A tryptophan in a loop, flanked by strands bearing charged and aromatic side chains, marked the binding site on this DUF4268 domain-containing protein from Chloroflexota. The binder was a 64-residue minibinder with two helices. All structures and outcomes below were computed, and none was measured.

Target sequence: MNSTSFFRELPAATRPHLSTELRKFRSETRSWLAQLYYTDARLHYEVWNLGEHRGKMEIGLHFESRDRTTNDRYLAGFQRHMIEVKAKLGEDWEAEPWEKGWTKVYATIEREAFTEDYLERVARQLAGAMAVLQPIFEDVQMNRVASTTARTRRR

Starting binder: MTERQKAKKAVEERMERTLAFMEQVRAEFESGKSTLTPAEYEQTIFVADLQYEKLQPIWTKLRS

Structure prediction before any mutation:
């Protein structure tokens, strides 16, 4: 299949490998990436083609909020959980800052020809990452909402 | 549409066209319909992929 079809099909290919609760994501796709999210499109899972010369794809959870404090809070939250993340997903998973105040939790994987077999393997890897990362994300998110609510009620 | 949104769309269209070009060149070569030698094929894909890779950071700066 071509790259447009690969990334367009990836969200649907991922859905059967998720629990019922985790299947209820929204997605956006382009010819070079797929993004999956539950509540805020700026706080999303992403799989993207890093290029044939590099020979890699990225799988990750990105914190691309316009508020740098929000992005840094999610990063700090995930950094406290990186022993668990590495144990479950692999030692090459990292949590770090990247572009213009954005932060991410990610790994790279080998880029292969866009076949149905590769699509299924990437879909399984993405679902596995979502199963591990989403509970951590929701825990960090709950603490952020509680903190914001307390600040708003100060008078 | 803002100038930033126009620039973003232009970069996205270039990225899409570059990937589509690479896919067409590959499909023609693998099916035996191409007139390219193996060396010409590899160079064509390499140059196109470098263009795609150069566009990624530009798009990243525009997508938010």
């Amino acid at each position: 299949m071509n790259s447009t079809s690969f990334f367009r099909e990836l969200p649907a290919a991922t859905r059967p490998h998720l629990s019922t609760e985790l299947r209820k994501f929204r997605s956006e796709t382009r010819s070079w990436l797929a993004q999956l999210y539950y509540t805020d499109a700026r706080l999303h899972y992403e799989v993207w083609n890093l290029g044939e010369h590099r020979g890699k794809m990225e799988i990750g959870l990105h914190f691309e909020s316009r508020d740098r404090t929000t992005n840094d809070r999610y990063l700090a939250g995930f950094q406290r959980h990186m022993i668990e993340v590495k144990a479950k997903l692999g030692e090459d998973w990292e949590a770090e800052p990247w572009e213009k105040g954005w932060t991410k939790v990610y790994a790279t994987i080998e880029r292969e020809a866009f076949t149905e077999d590769y699509l299924e393997r990437v879909a399984r890897q993405l679902a596995g990452a979502m199963a591990v990362l989403q509970p951590i994300f929701e825990d960090v998110q709950m603490n952020r909402v509680a903190s914001t609510t307390a600040r708003t009620r100060r008078r | 549409m803002t100038e930033r949104q126009k620039a973003k769309k232009a970069v996205e269209e270039r990225m899409e066209r570059t990937l589509a070009f690479m896919e067409q060149v590959r499909a023609e070569f693998e099916s035996g319909k191409s007139t390219l030698t193996p060396a010409e094929y590899e160079q064509t894909i390499f140059v196109a992929d470098l263009q795609y890779e150069k566009l990624q950071p530009i798009w990243t700066k525009l997508r938010s």

The binder's first helix lay across that tryptophan, target W32, while its second ran along target N49 through R54 and ended near target K100 and W102. Each candidate was made from the current lead, initially the starting binder. All mutations were in the binder.

## Candidate 1: D49→E + K61→R

D49 hydrogen-bonded to the backbone of target E52 and H53, and K61 made a backbone hydrogen bond to target K100. Relative to the current lead, the variant probably bound far worse. R61 kept its bond, but E49 lost the one to H53 and sat near the like charge of target E52. The longer acid may have fitted this loop poorly.

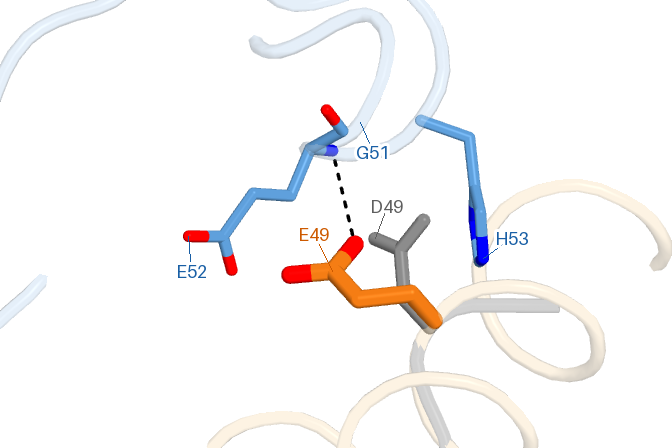
D49→E beside target G51, E52 and H53, with the old side chain gray, the new one orange and target residues blue. Here and below, any dashes link polar atoms that lie close in one sampled model; only those that persist from model to model count as bonds in the text.

## Candidate 2: E16→Y + E23→K

E16 grazed target S31 and W32, while E23 touched target N2 and hydrogen-bonded to S3. Predicted affinity sank far below the lead's. No reliable pose emerged, leaving the cause uncertain, although lysine cannot accept hydrogen bonds as a carboxylate does.

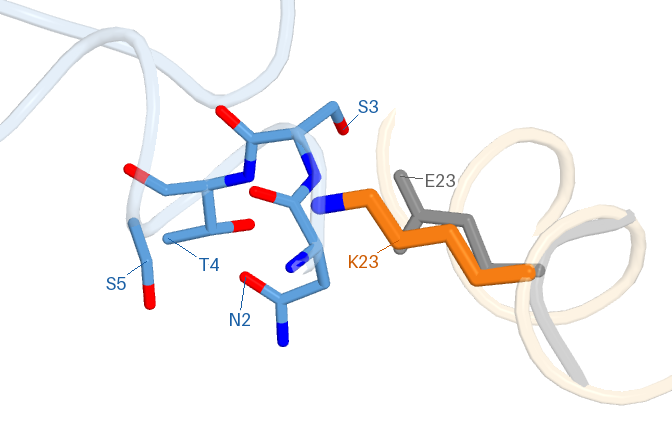
E23→K near target N2, S3, T4 and S5, with the variant laid onto the earlier design's pose.

## Candidate 3: F46→L + Q56→L

F46 rested on target H53, and Q56 touched target L50 and hydrogen-bonded to the backbone of target N49. Binding was predicted to be stronger, and this variant became the current lead. L46 still met H53, now joined by binder L50, while L56 gave up the hydrogen bond and packed against target W48 and L50. Leucine plausibly suited that nonpolar patch, though neither mutation was tested alone.

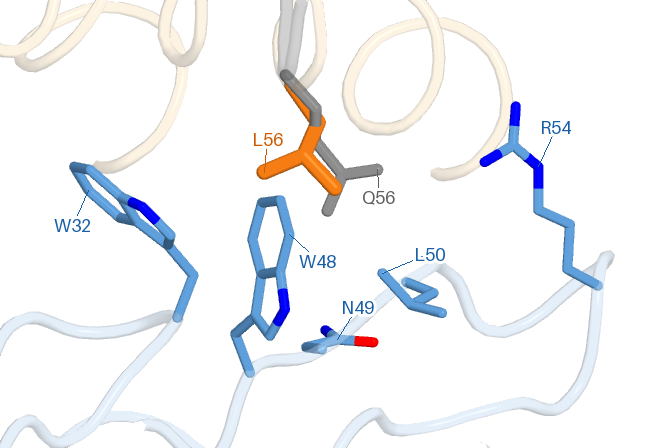
Q56→L among target W32, W48, N49, L50 and R54.

## Candidate 4: I45→W + L56→I

I45 only brushed target E52, whereas L56 lay against target W48 and L50. The pair probably bound far worse than the current lead. W45 found no stable partner, I56 kept both neighbors, and binder L46 lost target H53. These modest contact changes did not explain so large a drop.

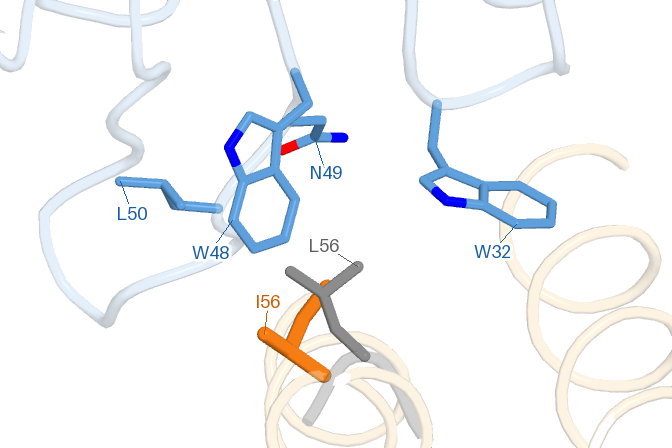
L56→I beside target W32, W48, N49 and L50.

## Candidate 5: K8→Y + I45→D + L46→F

K8 sat near the like charge of target R30, I45 skimmed target E52, and L46 touched target H53. Computed affinity fell far below the lead's. Y8 scarcely reached R30, and F46 still met H53. D45 placed another negative charge beside target E52, so repulsion may have contributed.

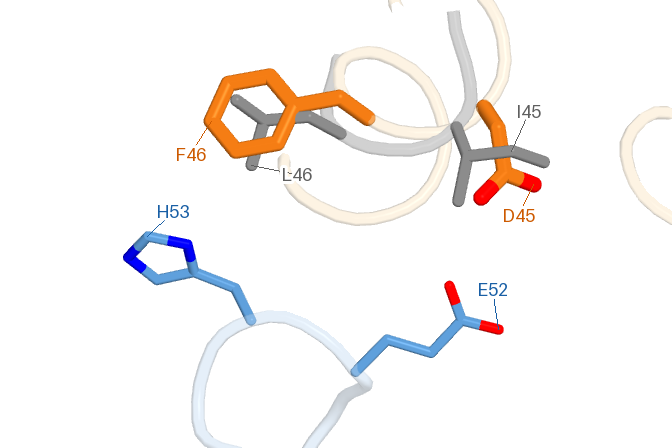
L46→F and I45→D next to target E52 and H53.

## Candidate 6: M15→W + L56→Q

M15 packed against target W32, and L56 against target W48 and L50. Modelled binding was much weaker, with no trustworthy pose. Glutamine had been compatible with docking in the starting binder, which suggested that the bulky W15 was at least partly responsible.

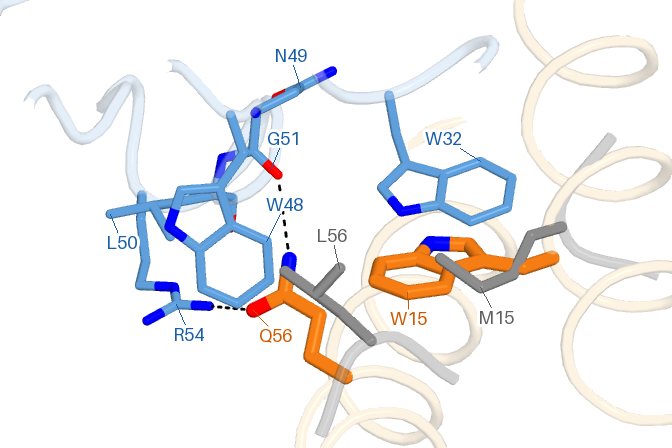
L56→Q and M15→W near target W32, W48, N49, L50, G51 and R54.

## Candidate 7: L19→G + Y52→F

L19 covered target S31 and W32. Y52 lay against target W32, N49 and G51 and hydrogen-bonded to the N49 backbone. Relative to the current lead, this variant probably bound far worse. F52 kept the packing without the hydrogen bond, while G19 lost steady contact altogether. Glycine removed nonpolar surface and may also have loosened the helix.

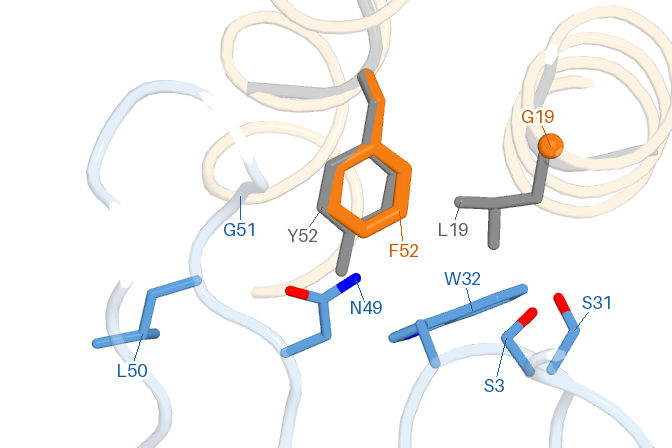
Y52→F and L19→G with target S3, S31, W32, N49, L50 and G51.

## Candidate 8: E23→D + Y52→F + S64→D

In the current lead, E23 touched only target N2, Y52 packed and hydrogen-bonded at target N49, and S64 hardly reached target R42. Predicted affinity rose, and all three mutations were carried forward. D23 added hydrogen bonds to target S3, F52 retained the ring contacts, and D64 formed salt bridges with target R42 and R66. Binder W59 also gained target W48. The new polar contacts offered a plausible reason for the gain, and the tolerance of F52 pointed to G19 as candidate 7's likelier problem.

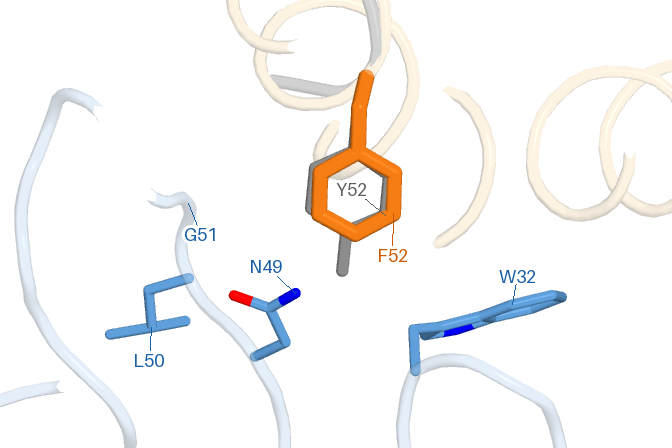
Y52→F against target W32, N49, L50 and G51.

## Candidate 9: Q43→A + F52→Y

Q43 had no lasting target contact, and F52 packed against target W32, N49 and G51. Predicted binding was on par with that of the current lead, which was retained. A43 also stayed clear of the target, while Y52 restored the hydrogen bond to the N49 backbone. The ring apparently mattered more than its hydroxyl.

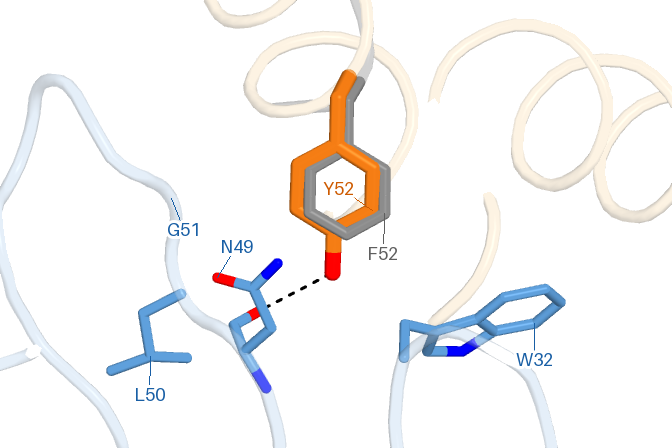
F52→Y against target W32, N49, L50 and G51.

## Candidate 10: R4→Q + E53→Q + L56→E

R4 lay near the like charge of target K100, E53 hydrogen-bonded to the backbone of target E52, H53 and R54, and L56 touched target W48 and L50. The variant probably bound far worse than the lead. Q4 made no steady contact, Q53 lost those backbone bonds, and E56 kept only W48. Neutralizing an acid suited to backbone NH groups and putting charge on a nonpolar patch could both have hurt.

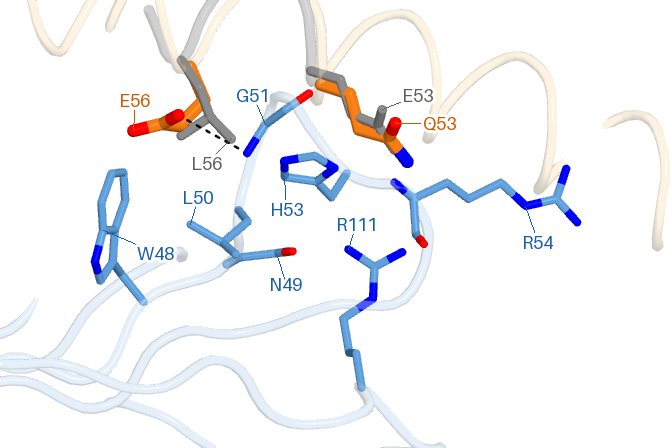
E53→Q and L56→E near target W48, N49, L50, G51, H53 and R54.

## Candidate 11: E12→R + L56→I + R63→E

E12 paired with target R30 and touched W32, while L56 lay on target W48 and L50. R63 formed salt bridges with target E46 and E64 and packed against W102. Expected affinity dropped far below the lead's, and no dependable pose was found. Both charge reversals would have turned attraction into repulsion in the original arrangement, a likely source of the loss.

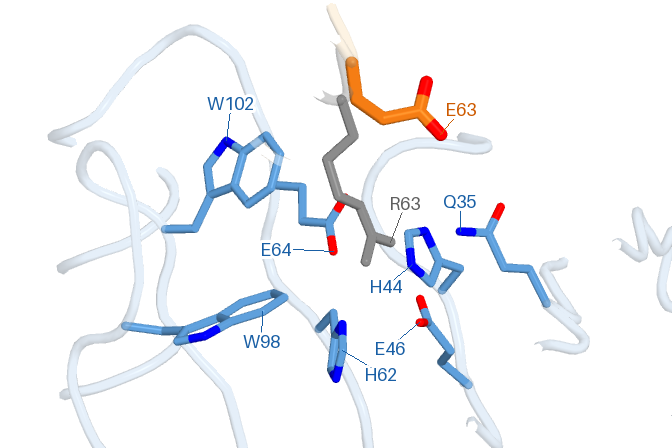
R63→E among target Q35, H44, E46, H62, E64, W98 and W102.

## Candidate 12: F52→Y + L56→N

F52 met target W32, N49 and G51, and L56 met target W48 and L50. Computed binding was weaker than the lead's. Both new residues hydrogen-bonded to the target N49 backbone, and N56 also bonded to W48, but its packing on target L50 was gone. Since Y52 had seemed neutral in candidate 9, asparagine was the likelier cause: hydrogen bonds apparently did not replace leucine's nonpolar fit.

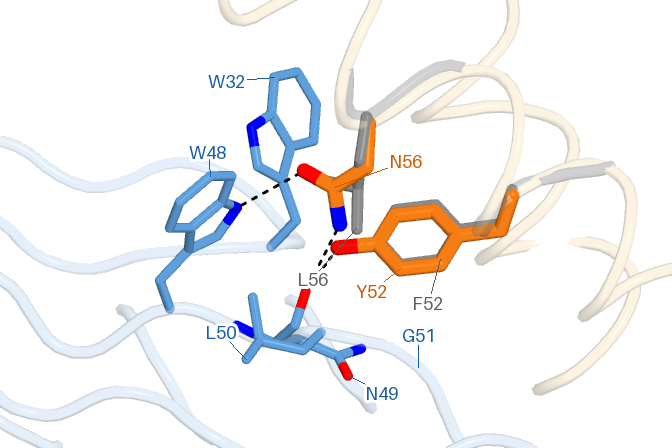
F52→Y and L56→N beside target W32, W48, N49, L50 and G51.

## Candidate 13: W59→R + T60→I

W59 spanned target W32, L33 and W48, and T60 touched target W98 and E99. Relative to the current lead, the pair probably bound far worse. I60 added contacts with target W48 and K100, but R59 packed only on W32 and approached the positive charge of target R30. Losing the broad ring and adding repulsion likely outweighed any gain.

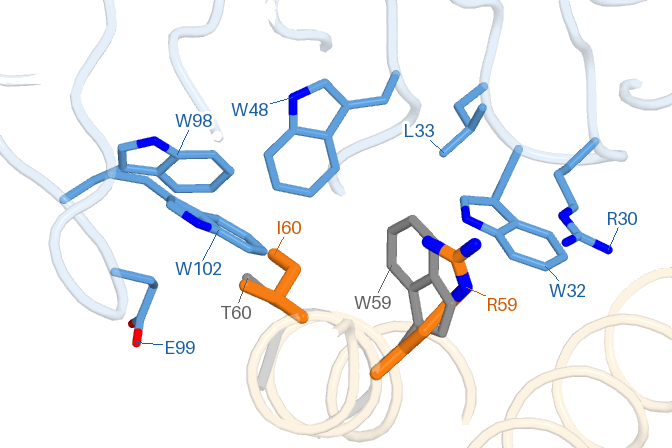
T60→I and W59→R among target R30, W32, L33, W48, W98, E99 and W102.

## Candidate 14: L56→T + W59→V

Together, L56 and W59 covered target W32, L33, W48 and L50. The variant's predicted affinity sank far below the lead's. T56 retained only W48, V59 scarcely reached W32, and binder D23 lost target N2 and S3. The smaller side chains presumably left the nonpolar surface poorly filled.

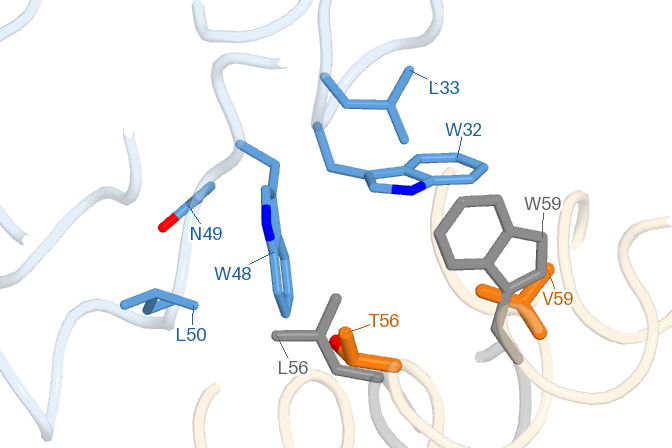
L56→T and W59→V near target W32, L33, W48, N49 and L50.

## Candidate 15: E16→Q + E53→Y + W59→Q

E16 brushed target S31 and W32, E53 held the backbone of target E52 through R54, and W59 lay on target W32, L33 and W48. Modelled binding was much weaker than the lead's. The binder adopted a different pose, with Y53 against target S65, R66 and W102 and neither glutamine in steady contact. Removing two anchors at once may have allowed the shift.

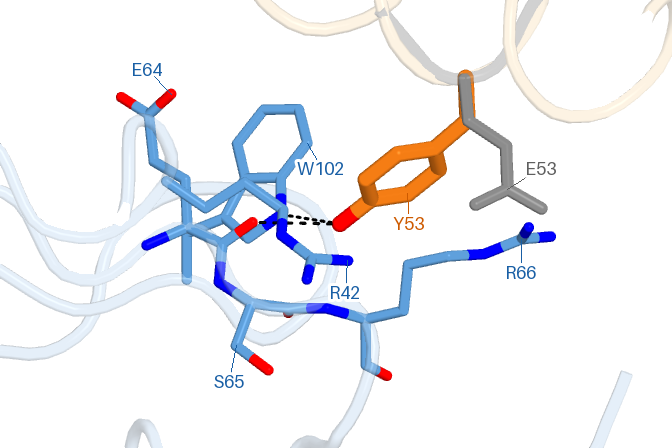
E53→Y near target R42, E64, S65, R66 and W102, with the old binder laid onto the new pose.

## Candidate 16: E12→W + D49→N + W59→M

E12 paired with target R30, D49 bonded to the backbone of target E52 and H53, and W59 covered target W32, L33 and W48. The variant probably bound far worse than the current lead. W12 touched W32 without the salt bridge, N49 of the binder had no stable partner, and M59 only grazed W32. Any of these losses could have contributed.

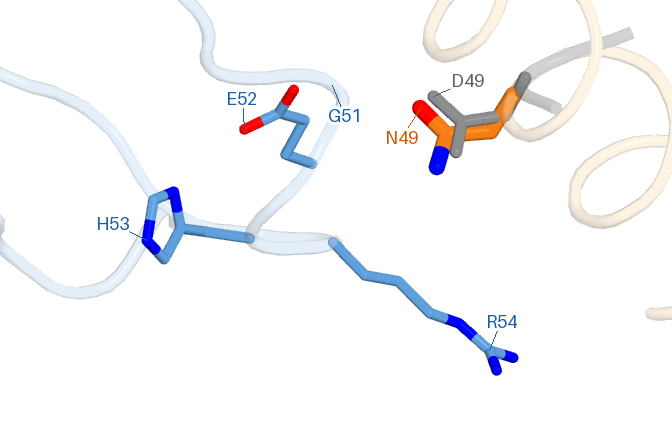
D49→N beside target G51, E52, H53 and R54.

## Candidate 17: E12→K + M22→Q + I45→L

E12 bridged to target R30 and touched W32, while M22 and I45 lay at the fringe of target E52. Computed affinity fell far below the lead's. Q22 and L45 made little or no contact, and K12 pressed against the like-charged R30. That reversal was the most evident explanation, although binder D23 also lost its bonds to target S3.

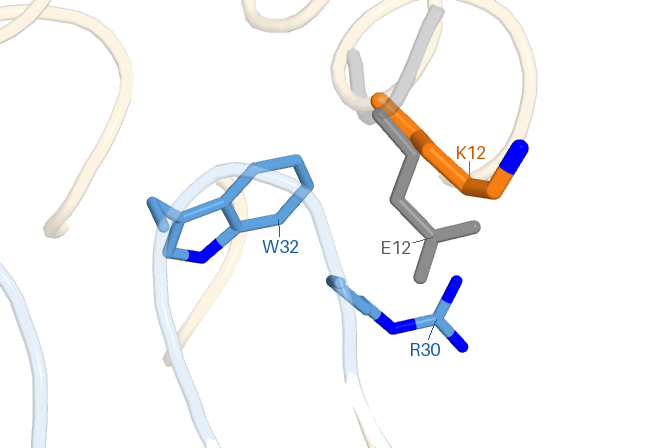
E12→K next to target R30 and W32.

## The final design and the target's preferences

Candidate 8 was the best design overall, carrying E23→D + F46→L + Y52→F + Q56→L + S64→D. It was predicted to bind far better than the starting binder, with a confidently modelled interface.

Final binder: MTERQKAKKAVEERMERTLAFMDQVRAEFESGKSTLTPAEYEQTILVADLQFEKLLPIWTKLRD

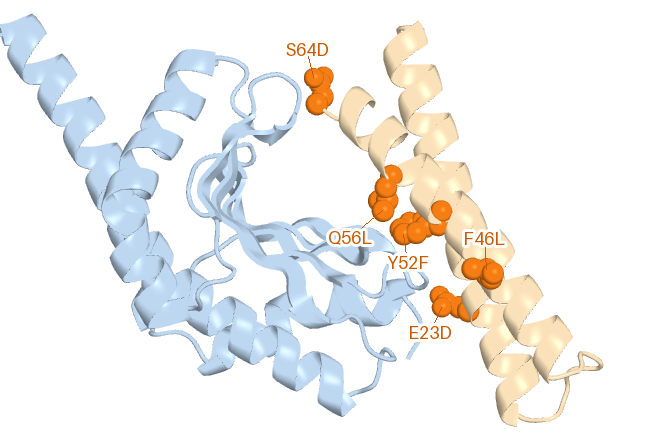
The whole final complex, with the target pale blue, the binder pale orange and side chains that differ from the start as orange spheres.

Because mutations came in groups, preferences at single positions remained inferences. The predictions favored a nonpolar center, with binder M15, L19 and an aromatic ring at 52 around target W32, leucine at 56 on target W48 and L50, and tryptophan at 59 spanning target W32, L33 and W48. Binder L46 and L50 covered target H53.

Around this center, they favored acids at binder 49 and 53 for the backbone of target E52 through R54, and D23 for target S3. Complementary charges completed the interface: binder E12 with target R30, R26 with target E52, R63 with target E46 and E64, and D64 with target R42 and R66. The changes to avoid were reversing the charges at 12 and 63, altering the backbone-binding acids, shrinking L19 or W59, enlarging M15, and placing polar or β-branched side chains at 56.